Researcher: What surface does the binder cover on this Bacteroides DUF1579 domain-containing protein?

Modeller: A set of strands with exposed aromatic and aliphatic side chains, bordered by polar loops. The structures and outcomes here are all computed, with no measurement of binding behind them.

Researcher: The target is: MKNLFLSTMIILSMLLGTSEMRAQTTEAQLNQVELLKQYFGTWKSDYKDTTYVFVMTAYGKGMQVNFKASTKGKVIWQCKQVWGYDKESDKILGMLLNRASSSTSFYVSWFISKNVNETIEYVVRNDGKLEKTNSQWKEDFKSRDMFIQSHMINNKTVSMRTFMRVK

The starting nanobody is: QVQLQESGGGLVQPGGSLRLSCAASGTSLFSFLVGWYRQAPGKERELVASITYSGNALYAESVEGRFTISRDNVKNTLYLQMNSLKPEDTAMYYCRDFSSGSWGQGTQVTVSS

Computed backbone of the complex, before any changes:
Amino acid sequence: MKNLFLSTMIILSMLLGTSEMRAQTTEAQLNQVELLKQYFGTWKSDYKDTTYVFVMTAYGKGMQVNFKASTKGKVIWQCKQVWGYDKESDKILGMLLNRASSSTSFYVSWFISKNVNETIEYVVRNDGKLEKTNSQWKEDFKSRDMFIQSHMINNKTVSMRTFMRVK
Amino acid sequence: QVQLQESGGGLVQPGGSLRLSCAASGTSLFSFLVGWYRQAPGKERELVASITYSGNALYAESVEGRFTISRDNVKNTLYLQMNSLKPEDTAMYYCRDFSSGSWGQGTQVTVSS
């Protein structure tokens, strides 16, 4: 009886040791669901005659997005996106639907720091498998009311846009 | 600054087809959003179609089902396949890179019986 209790206590000590190992690794983990909340709201960016607007709202642990680009008050492109947290990968997964036609993009996104989100863009192949593109996106939250969006192709920044929160 | 050059315009009978191309010179054809506009005589320039880097397209209602926009990101080339052409499609066609705001010089499409 006492030897069984002693063995049980040794096992619990070993579990406490694994807790110490987890504590050492948890400093690198970011709460993706909490950090995603930085996107919520309406955001606007103007460049020359073109206006870009995101409307981003919570949906469960994820978000819904309406995006519109316009020139001189006329829509030149728009989409809906849905983004969900995936516990197994600890990533935020996205899908884009185009209002007027015919193709779908998929995204894998995650915060690499408290202020910086990275996104990889995927397309669907003929065999139904996802294929990583050479297109990536980054949002850098400079404040609660400002982020800079970068589009990268082959790891080269090809555009940058400053988005300001509309209150 | 991106310089854009359209080609592939011409004279065609109603019901015919044409394929327009837009090639970029300089650093690269760009970036998130590109598209085709057209301008008929005495009319304002209007959007025909736009397409994202990953192939997500939007069409003007008047051309949907007849025109197809595409892009080849390796060749840095934008295309417009124009089928079932009508006299109303007669216009100067321009490509545009929305990220730079650059325009091409245009290519004429004439659809006449």

Numbering runs sequentially along each chain, without an antibody scheme. Mutated positions are the binder's, and the residues they touch are the target's. In CDR2, Ser54 hydrogen-bonds to Glu121. Does Ser54Met make the binder stickier?

Modeller: No, it is predicted to be less sticky, with no dependable placement on the target. Methionine probably suffers for lacking a hydroxyl to offer the carboxylate. The starting design remains the current lead.

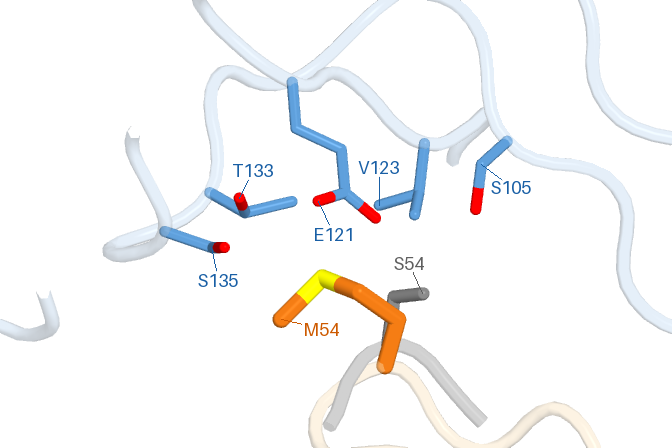
Ser54Met near Glu121, with the old side chain gray, the new one orange and target residues blue. Dashes in these pictures mark polar contacts in a single prediction; the text counts only contacts that most of the models share.

Researcher: Phe32 in CDR1 packs against Phe67 and Trp137. Asn56 in CDR2 rests on Trp77 and Leu96 and hydrogen-bonds to Ser103 and Ser105. Does Phe32Tyr + Asn56Thr improve binding?

Modeller: No, predicted binding is far worse, and the pose is uncertain. Tyrosine adds a hydroxyl to a greasy contact, and threonine may not reach the serines. Either could be responsible.

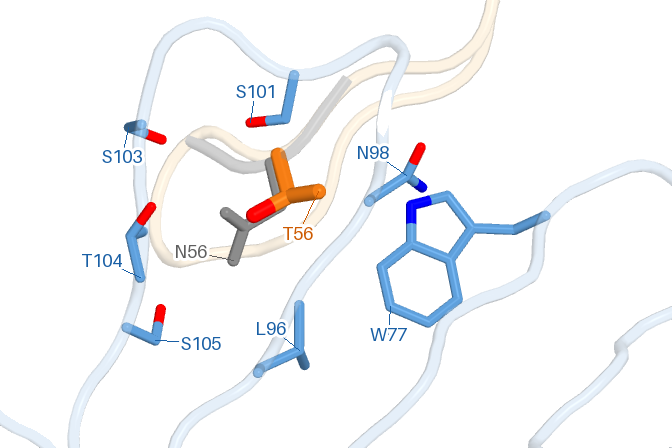
Asn56Thr with Trp77, Leu96, Ser103 and Ser105.

Researcher: What's the likely effect of Asn56Gln + Ser99Phe? Asn56 holds those serines, while Ser99 in CDR3 only grazes Tyr47, Ser159 and Arg161.

Modeller: Likely a large loss, with no reliable docking. Glutamine keeps the amide but may carry it past its partners, and the phenylalanine could also crowd the interface.

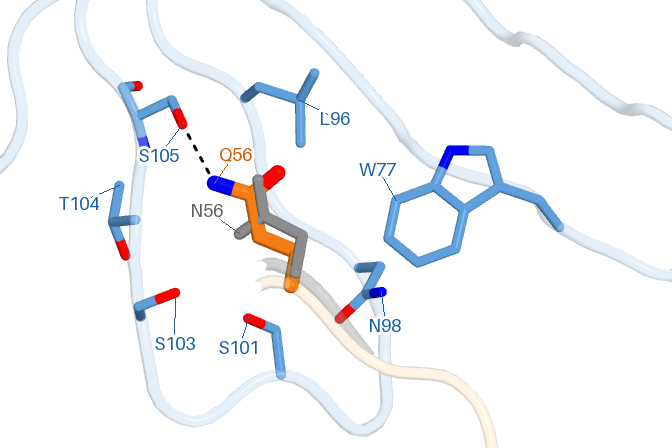
Asn56Gln with Trp77, Ser103 and Ser105.

Researcher: Ser31 in CDR1 lies against Val158. In CDR2, Thr52 lies against Trp77, and the Gly55 backbone bonds to Ser103. Gain, loss or no change from Ser31Asn + Thr52Val + Gly55Ala?

Modeller: A predicted loss, and the binding geometry is unresolved. Glycine may allow a turn that alanine strains, but the three mutations cannot be separated.

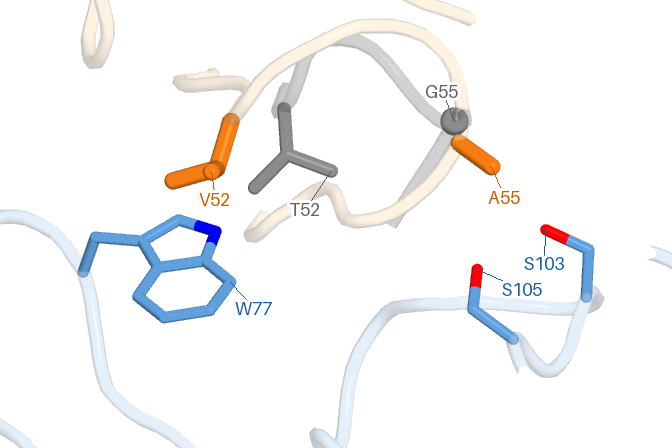
Gly55Ala and Thr52Val with Trp77, Ser103 and Ser105.

Researcher: Phe32 sits on Phe67 and Trp137, and Thr52 on Trp77. Which binds more tightly, Phe32Pro + Thr52Glu or the current lead?

Modeller: The current lead, by a wide predicted margin. The variant has no trustworthy pose. Losing the aromatic ring and setting a charge against tryptophan are both plausible costs.

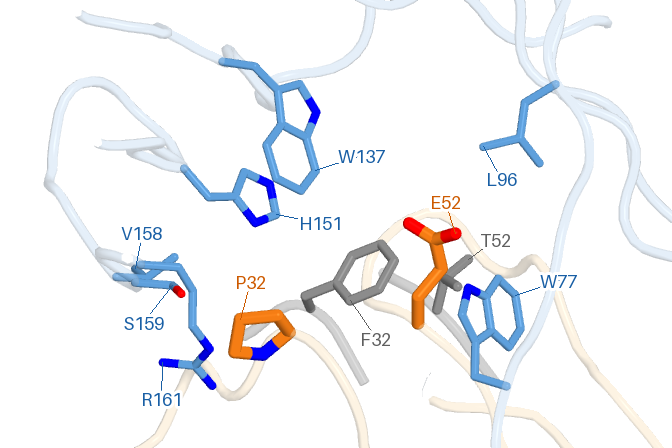
Phe32Pro and Thr52Glu with Trp77, Trp137 and His151.

Researcher: Does Phe32Asn + Tyr59Lys + Ser99Arg hurt binding? Beside Phe32's aromatic packing, Tyr59 in CDR2 brushes Ala100, and Ser99 brushes Arg161 and its neighbours.

Modeller: Yes, it is predicted to hurt badly, leaving no convincing complex. Asparagine is a poor substitute on an aromatic patch, and the new arginine might be repelled by Arg161.

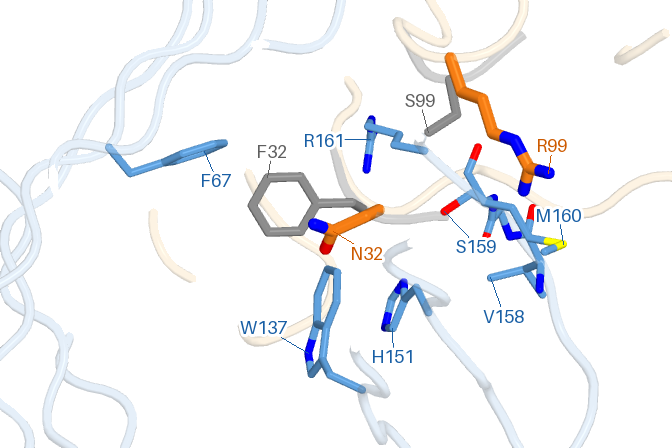
Ser99Arg and Phe32Asn, overlaid on the earlier pose, with Phe67, Trp137 and Arg161.

Researcher: Asn56 bonds to Ser103 and Ser105, and the backbone of Ser100 in CDR3 bonds to Lys48. Is Asn56Lys + Ser100Gly stickier?

Modeller: No, much less sticky in the prediction, and its position is unclear. Lysine probably cannot reproduce the compact amide's bonds, and glycine may loosen CDR3.

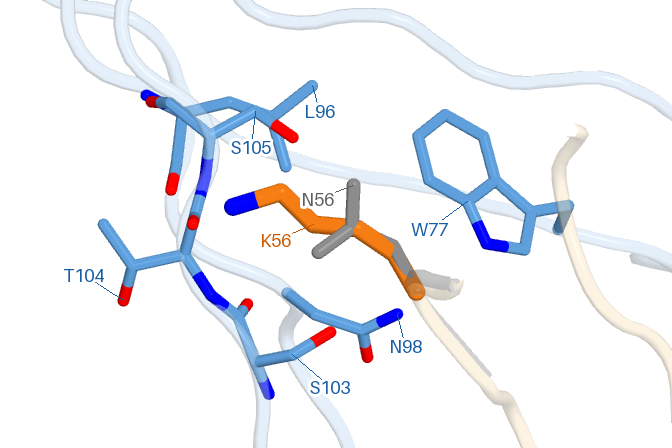
Asn56Lys, overlaid on the earlier pose, with Trp77, Ser103 and Ser105.

Researcher: In CDR2, Tyr53 hydrogen-bonds to Asn134 and packs against it, Ser135, His151 and Ile153. Ala57 skims Trp77, Asn98 and Ser101. Does Tyr53Ser + Ala57Phe bind better?

Modeller: No, predicted binding stays about the same. Ser53 keeps only faint contacts, while Phe57 settles against Ser101. A gain may offset a loss, or Tyr53 may matter less than its contacts suggest. Neither mutation is kept.

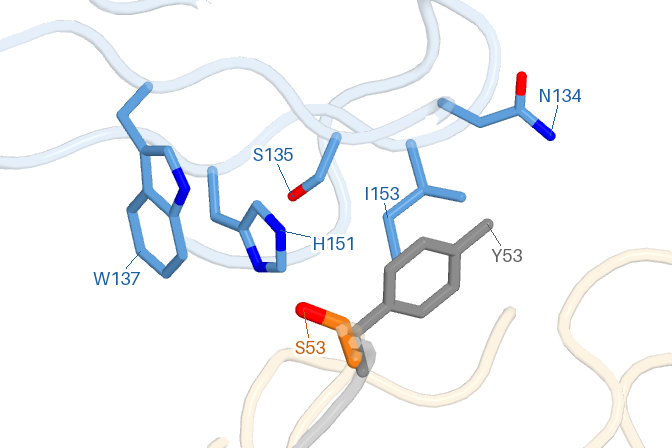
Tyr53Ser with Asn134, Ser135, His151 and Ile153.

Researcher: Phe32 meets Phe67 and Trp137, Leu33 in CDR1 covers Ile76 and Trp77, and Leu58 in CDR2 also meets Trp77. What should we expect from Phe32Trp + Leu33Ala + Leu58Trp?

Modeller: Likely a large loss, without a credible pose. Alanine would strip packing from the strand, and either tryptophan might be too bulky.

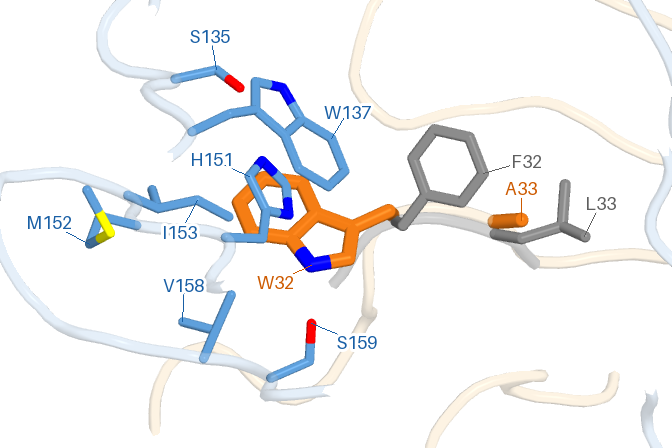
Phe32Trp and Leu33Ala, overlaid on the earlier pose, with Trp137, His151 and Val158.

Researcher: Gain, loss or no change from Phe32Gln + Asn56Tyr, replacing the ring on Phe67 and Trp137 and the amide at the serines?

Modeller: A large computed loss, with the docking in doubt. It puts a polar group on the aromatic patch and a big ring in a close polar site, and both probably fit poorly.

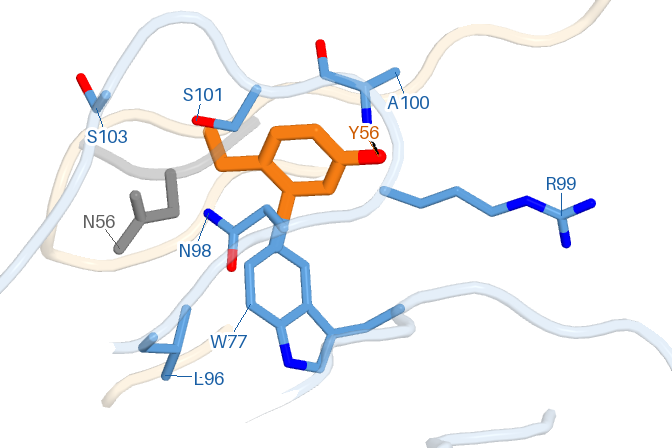
Asn56Tyr with Trp77, Leu96 and Ser103.

Researcher: Ala57 lightly touches Trp77, Asn98 and Ser101, as Ser99 does Tyr47, Ser159 and Arg161. Which binds more tightly, Ala57Pro + Ser99Pro or the current lead?

Modeller: The variant is predicted to, and it becomes the current lead. Contacts remain light, with Pro57 also reaching Ala100 and Ser103, and Pro99 reaching Tyr52. That hardly explains the gain. Proline restricts the backbone, so one or both may hold a loop in its binding shape.

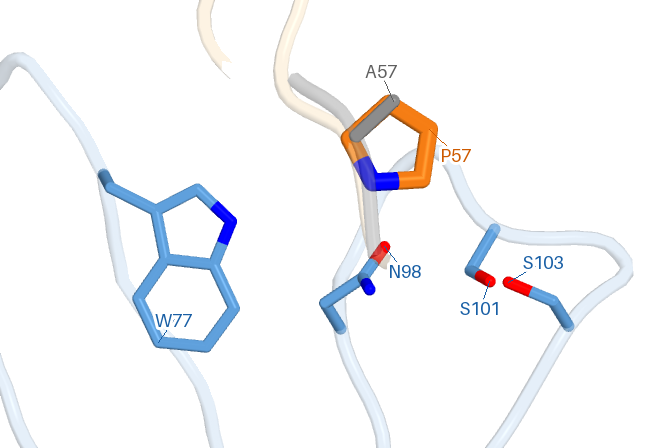
Ala57Pro with Trp77, Asn98, Ser101 and Ser103.

Researcher: Leu33 covers Ile76 and Trp77, Tyr59 grazes Ala100, and Ser100's backbone bonds to Lys48. Does Leu33Thr + Tyr59Val + Ser100Leu hurt?

Modeller: Yes, severely in the prediction, and no firm pose emerges. The smaller, more polar threonine may cover the strand poorly, though the other mutations could contribute.

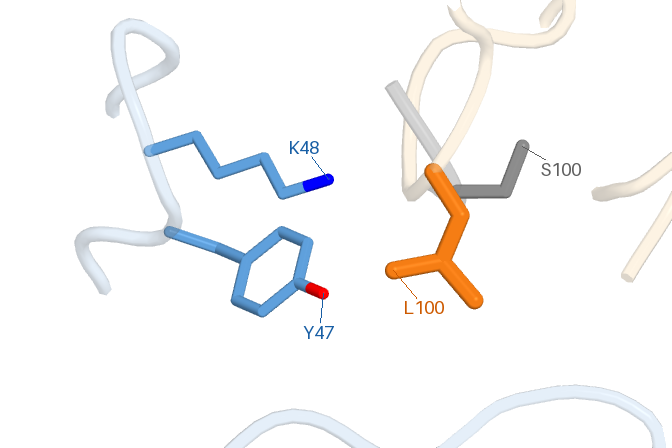
Ser100Leu, overlaid on the earlier pose, with Tyr47 and Lys48.

Researcher: Asn56 now has a backbone bond to Trp77 alongside its serine bonds, and Pro99 skims Tyr47, Tyr52, Ser159 and Arg161. Does Asn56Gln + Pro99Phe make the current lead stickier?

Modeller: No, it is modelled as far less sticky, with no settled placement. The same pair of residues fared badly earlier, so Pro57 does not appear to rescue it.

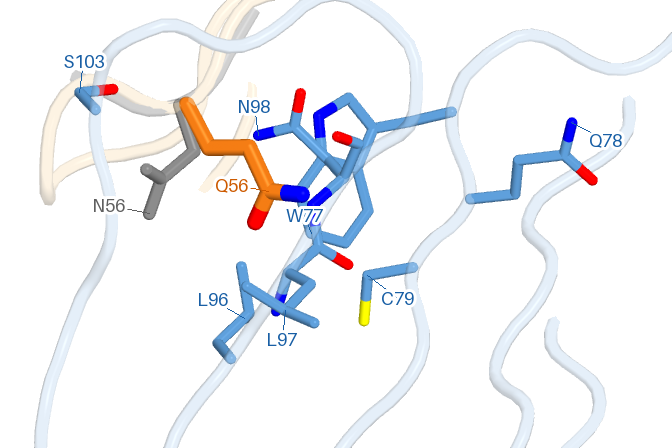
Asn56Gln, overlaid on the earlier pose, with Trp77, Leu96 and Ser103.

Researcher: Leu33 and Leu58 both lie against Ile76 and Trp77. Does Leu33Arg + Leu58Ile bind better?

Modeller: No, it is expected to bind far worse, and the pose is unreliable. Arginine brings charge onto a hydrophobic strand, and isoleucine's branching may also disturb the fit.

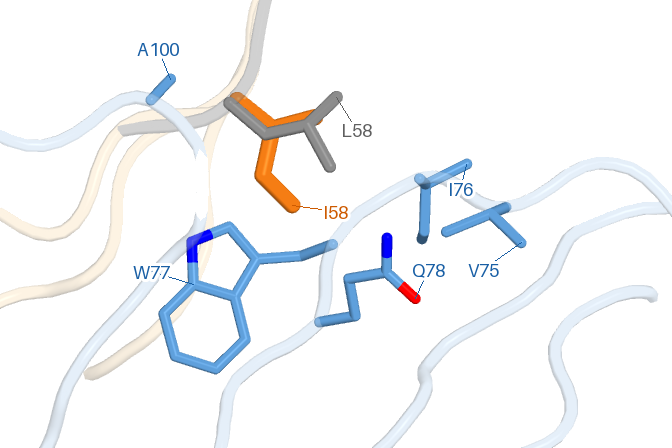
Leu58Ile, overlaid on the earlier pose, with Ile76 and Trp77.

Researcher: What's the likely effect of Leu58Tyr alone, at that same contact with Ile76 and Trp77?

Modeller: Likely a gain, and this is now the current lead. Tyr58 spans Val75, Ile76, Trp77 and Gln78, and the binder's Phe32 picks up the target's Tyr52. The flat ring probably covers more of the strand than leucine does. The earlier tryptophan and isoleucine came with Leu33 mutations, so their own merits are unknown.

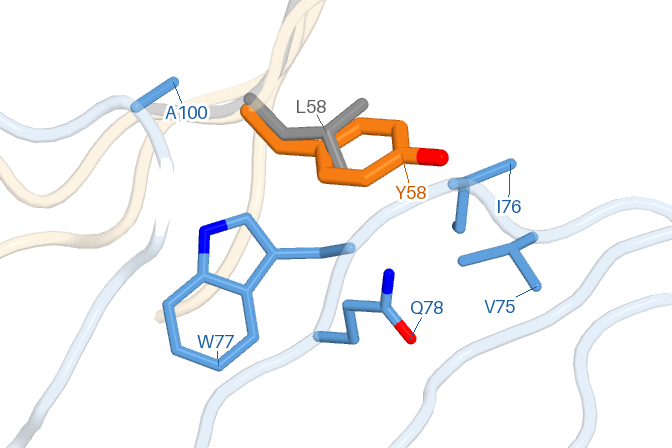
Leu58Tyr with Val75, Ile76, Trp77 and Gln78.

Researcher: In CDR1, Phe30 has no steady contact, and Ser31 now just brushes His151, Ile153 and Val158. Phe98 in CDR3 packs against Thr71 and Ile76. Gain, loss or no change from Phe30Met + Ser31Thr + Phe98Ile?

Modeller: A predicted gain, so all three join the current lead. Met30 grazes Ile153, Thr31 grazes Val158, and Ile98 keeps only Ile76. The binder's Phe32 trades Tyr52 for His151, its Leu33 loses Ile76, and its Tyr37 loses a hydrogen bond to Thr71. These contacts do not account for the improvement, and no single mutation can be credited.

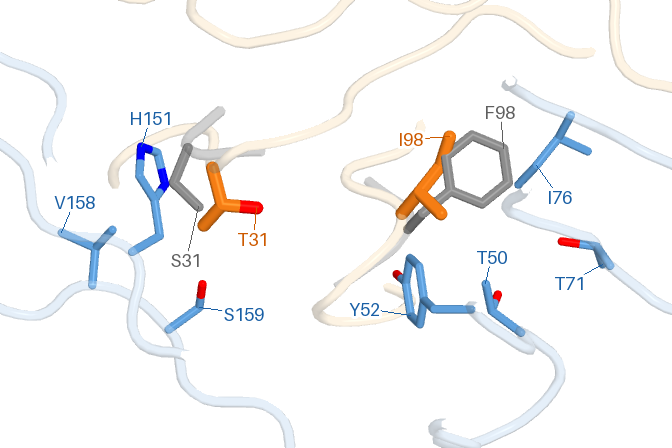
Phe98Ile and Ser31Thr with Thr71, Ile76, His151 and Val158.

Researcher: Leu29 in CDR1 has no steady partner, and Tyr59 now rests on Ala100. Asn56 bonds to Trp77, Ser103, Thr104 and Ser105. Which is tighter, Leu29Ile + Asn56Pro + Tyr59Phe or the current lead?

Modeller: The current lead is predicted to be much tighter, and the variant cannot be placed with confidence. Proline lacks both the side-chain amide and the backbone NH, making it the likeliest cause, though it is not isolated.

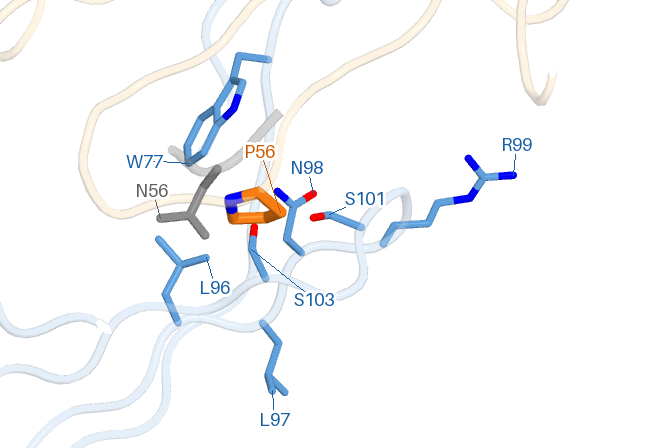
Asn56Pro, overlaid on the earlier pose, with Trp77, Leu96 and Ser103.

Researcher: Phe32 packs against Phe67, Trp137 and His151. Does Phe32Thr hurt binding?

Modeller: Yes, it is predicted to hurt, so it is not kept. Thr32 still meets Trp137 and His151, and adds a hydrogen bond to His151, but loses Phe67. That bond apparently cannot replace the ring's packing.

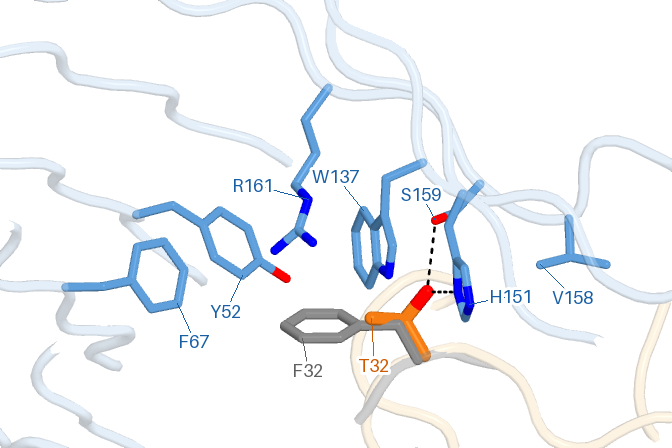
Phe32Thr with Phe67, Trp137 and His151.

Researcher: Which design is best overall?

Modeller: The one carrying Phe30Met + Ser31Thr + Ala57Pro + Leu58Tyr + Phe98Ile + Ser99Pro. Its predicted binding is far better than the start's, and its modelled interface is confident.

Its sequence is: QVQLQESGGGLVQPGGSLRLSCAASGTSLMTFLVGWYRQAPGKERELVASITYSGNPYYAESVEGRFTISRDNVKNTLYLQMNSLKPEDTAMYYCRDIPSGSWGQGTQVTVSS

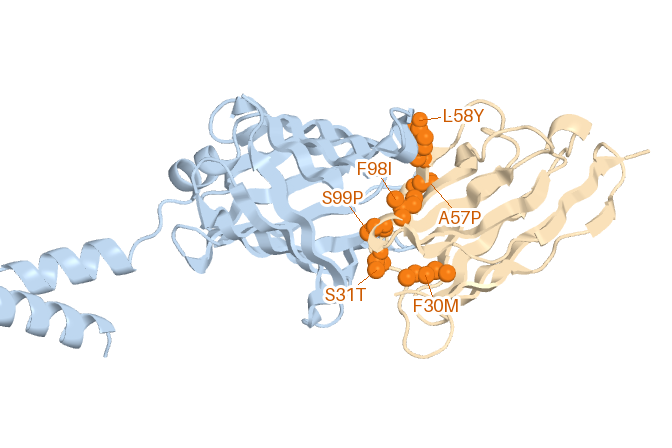
The final complex, with the target pale blue, the binder pale orange and the side chains changed from the start as orange spheres.

Researcher: What does this target want from a binder?

Modeller: The predictions favor hydrophobic cover for the target's Val75 to Gln78 strand, supplied by the binder's Leu33, Leu47, Thr52, Ile98 and especially Tyr58. They also favor phenylalanine at binder position 32, against Phe67, Trp137 and His151.

At the polar edge, they favor short hydrogen-bonding residues: the binder's Ser54 for Glu121, and its Gly55 and Asn56 for the stretch from Ser103 to Ser105. The binder's Arg96 and Glu64 form modelled salt bridges with Asp49 and Arg99, though neither is varied. Prolines at binder positions 57 and 99 are favored as a pair.

The predictions argue against trading the ring at 32 for a small polar group, or the hydroxyl at 54 for a greasy chain. Every design replacing the binder's Leu33 or Asn56 also does far worse, although always alongside other mutations, so both are best kept.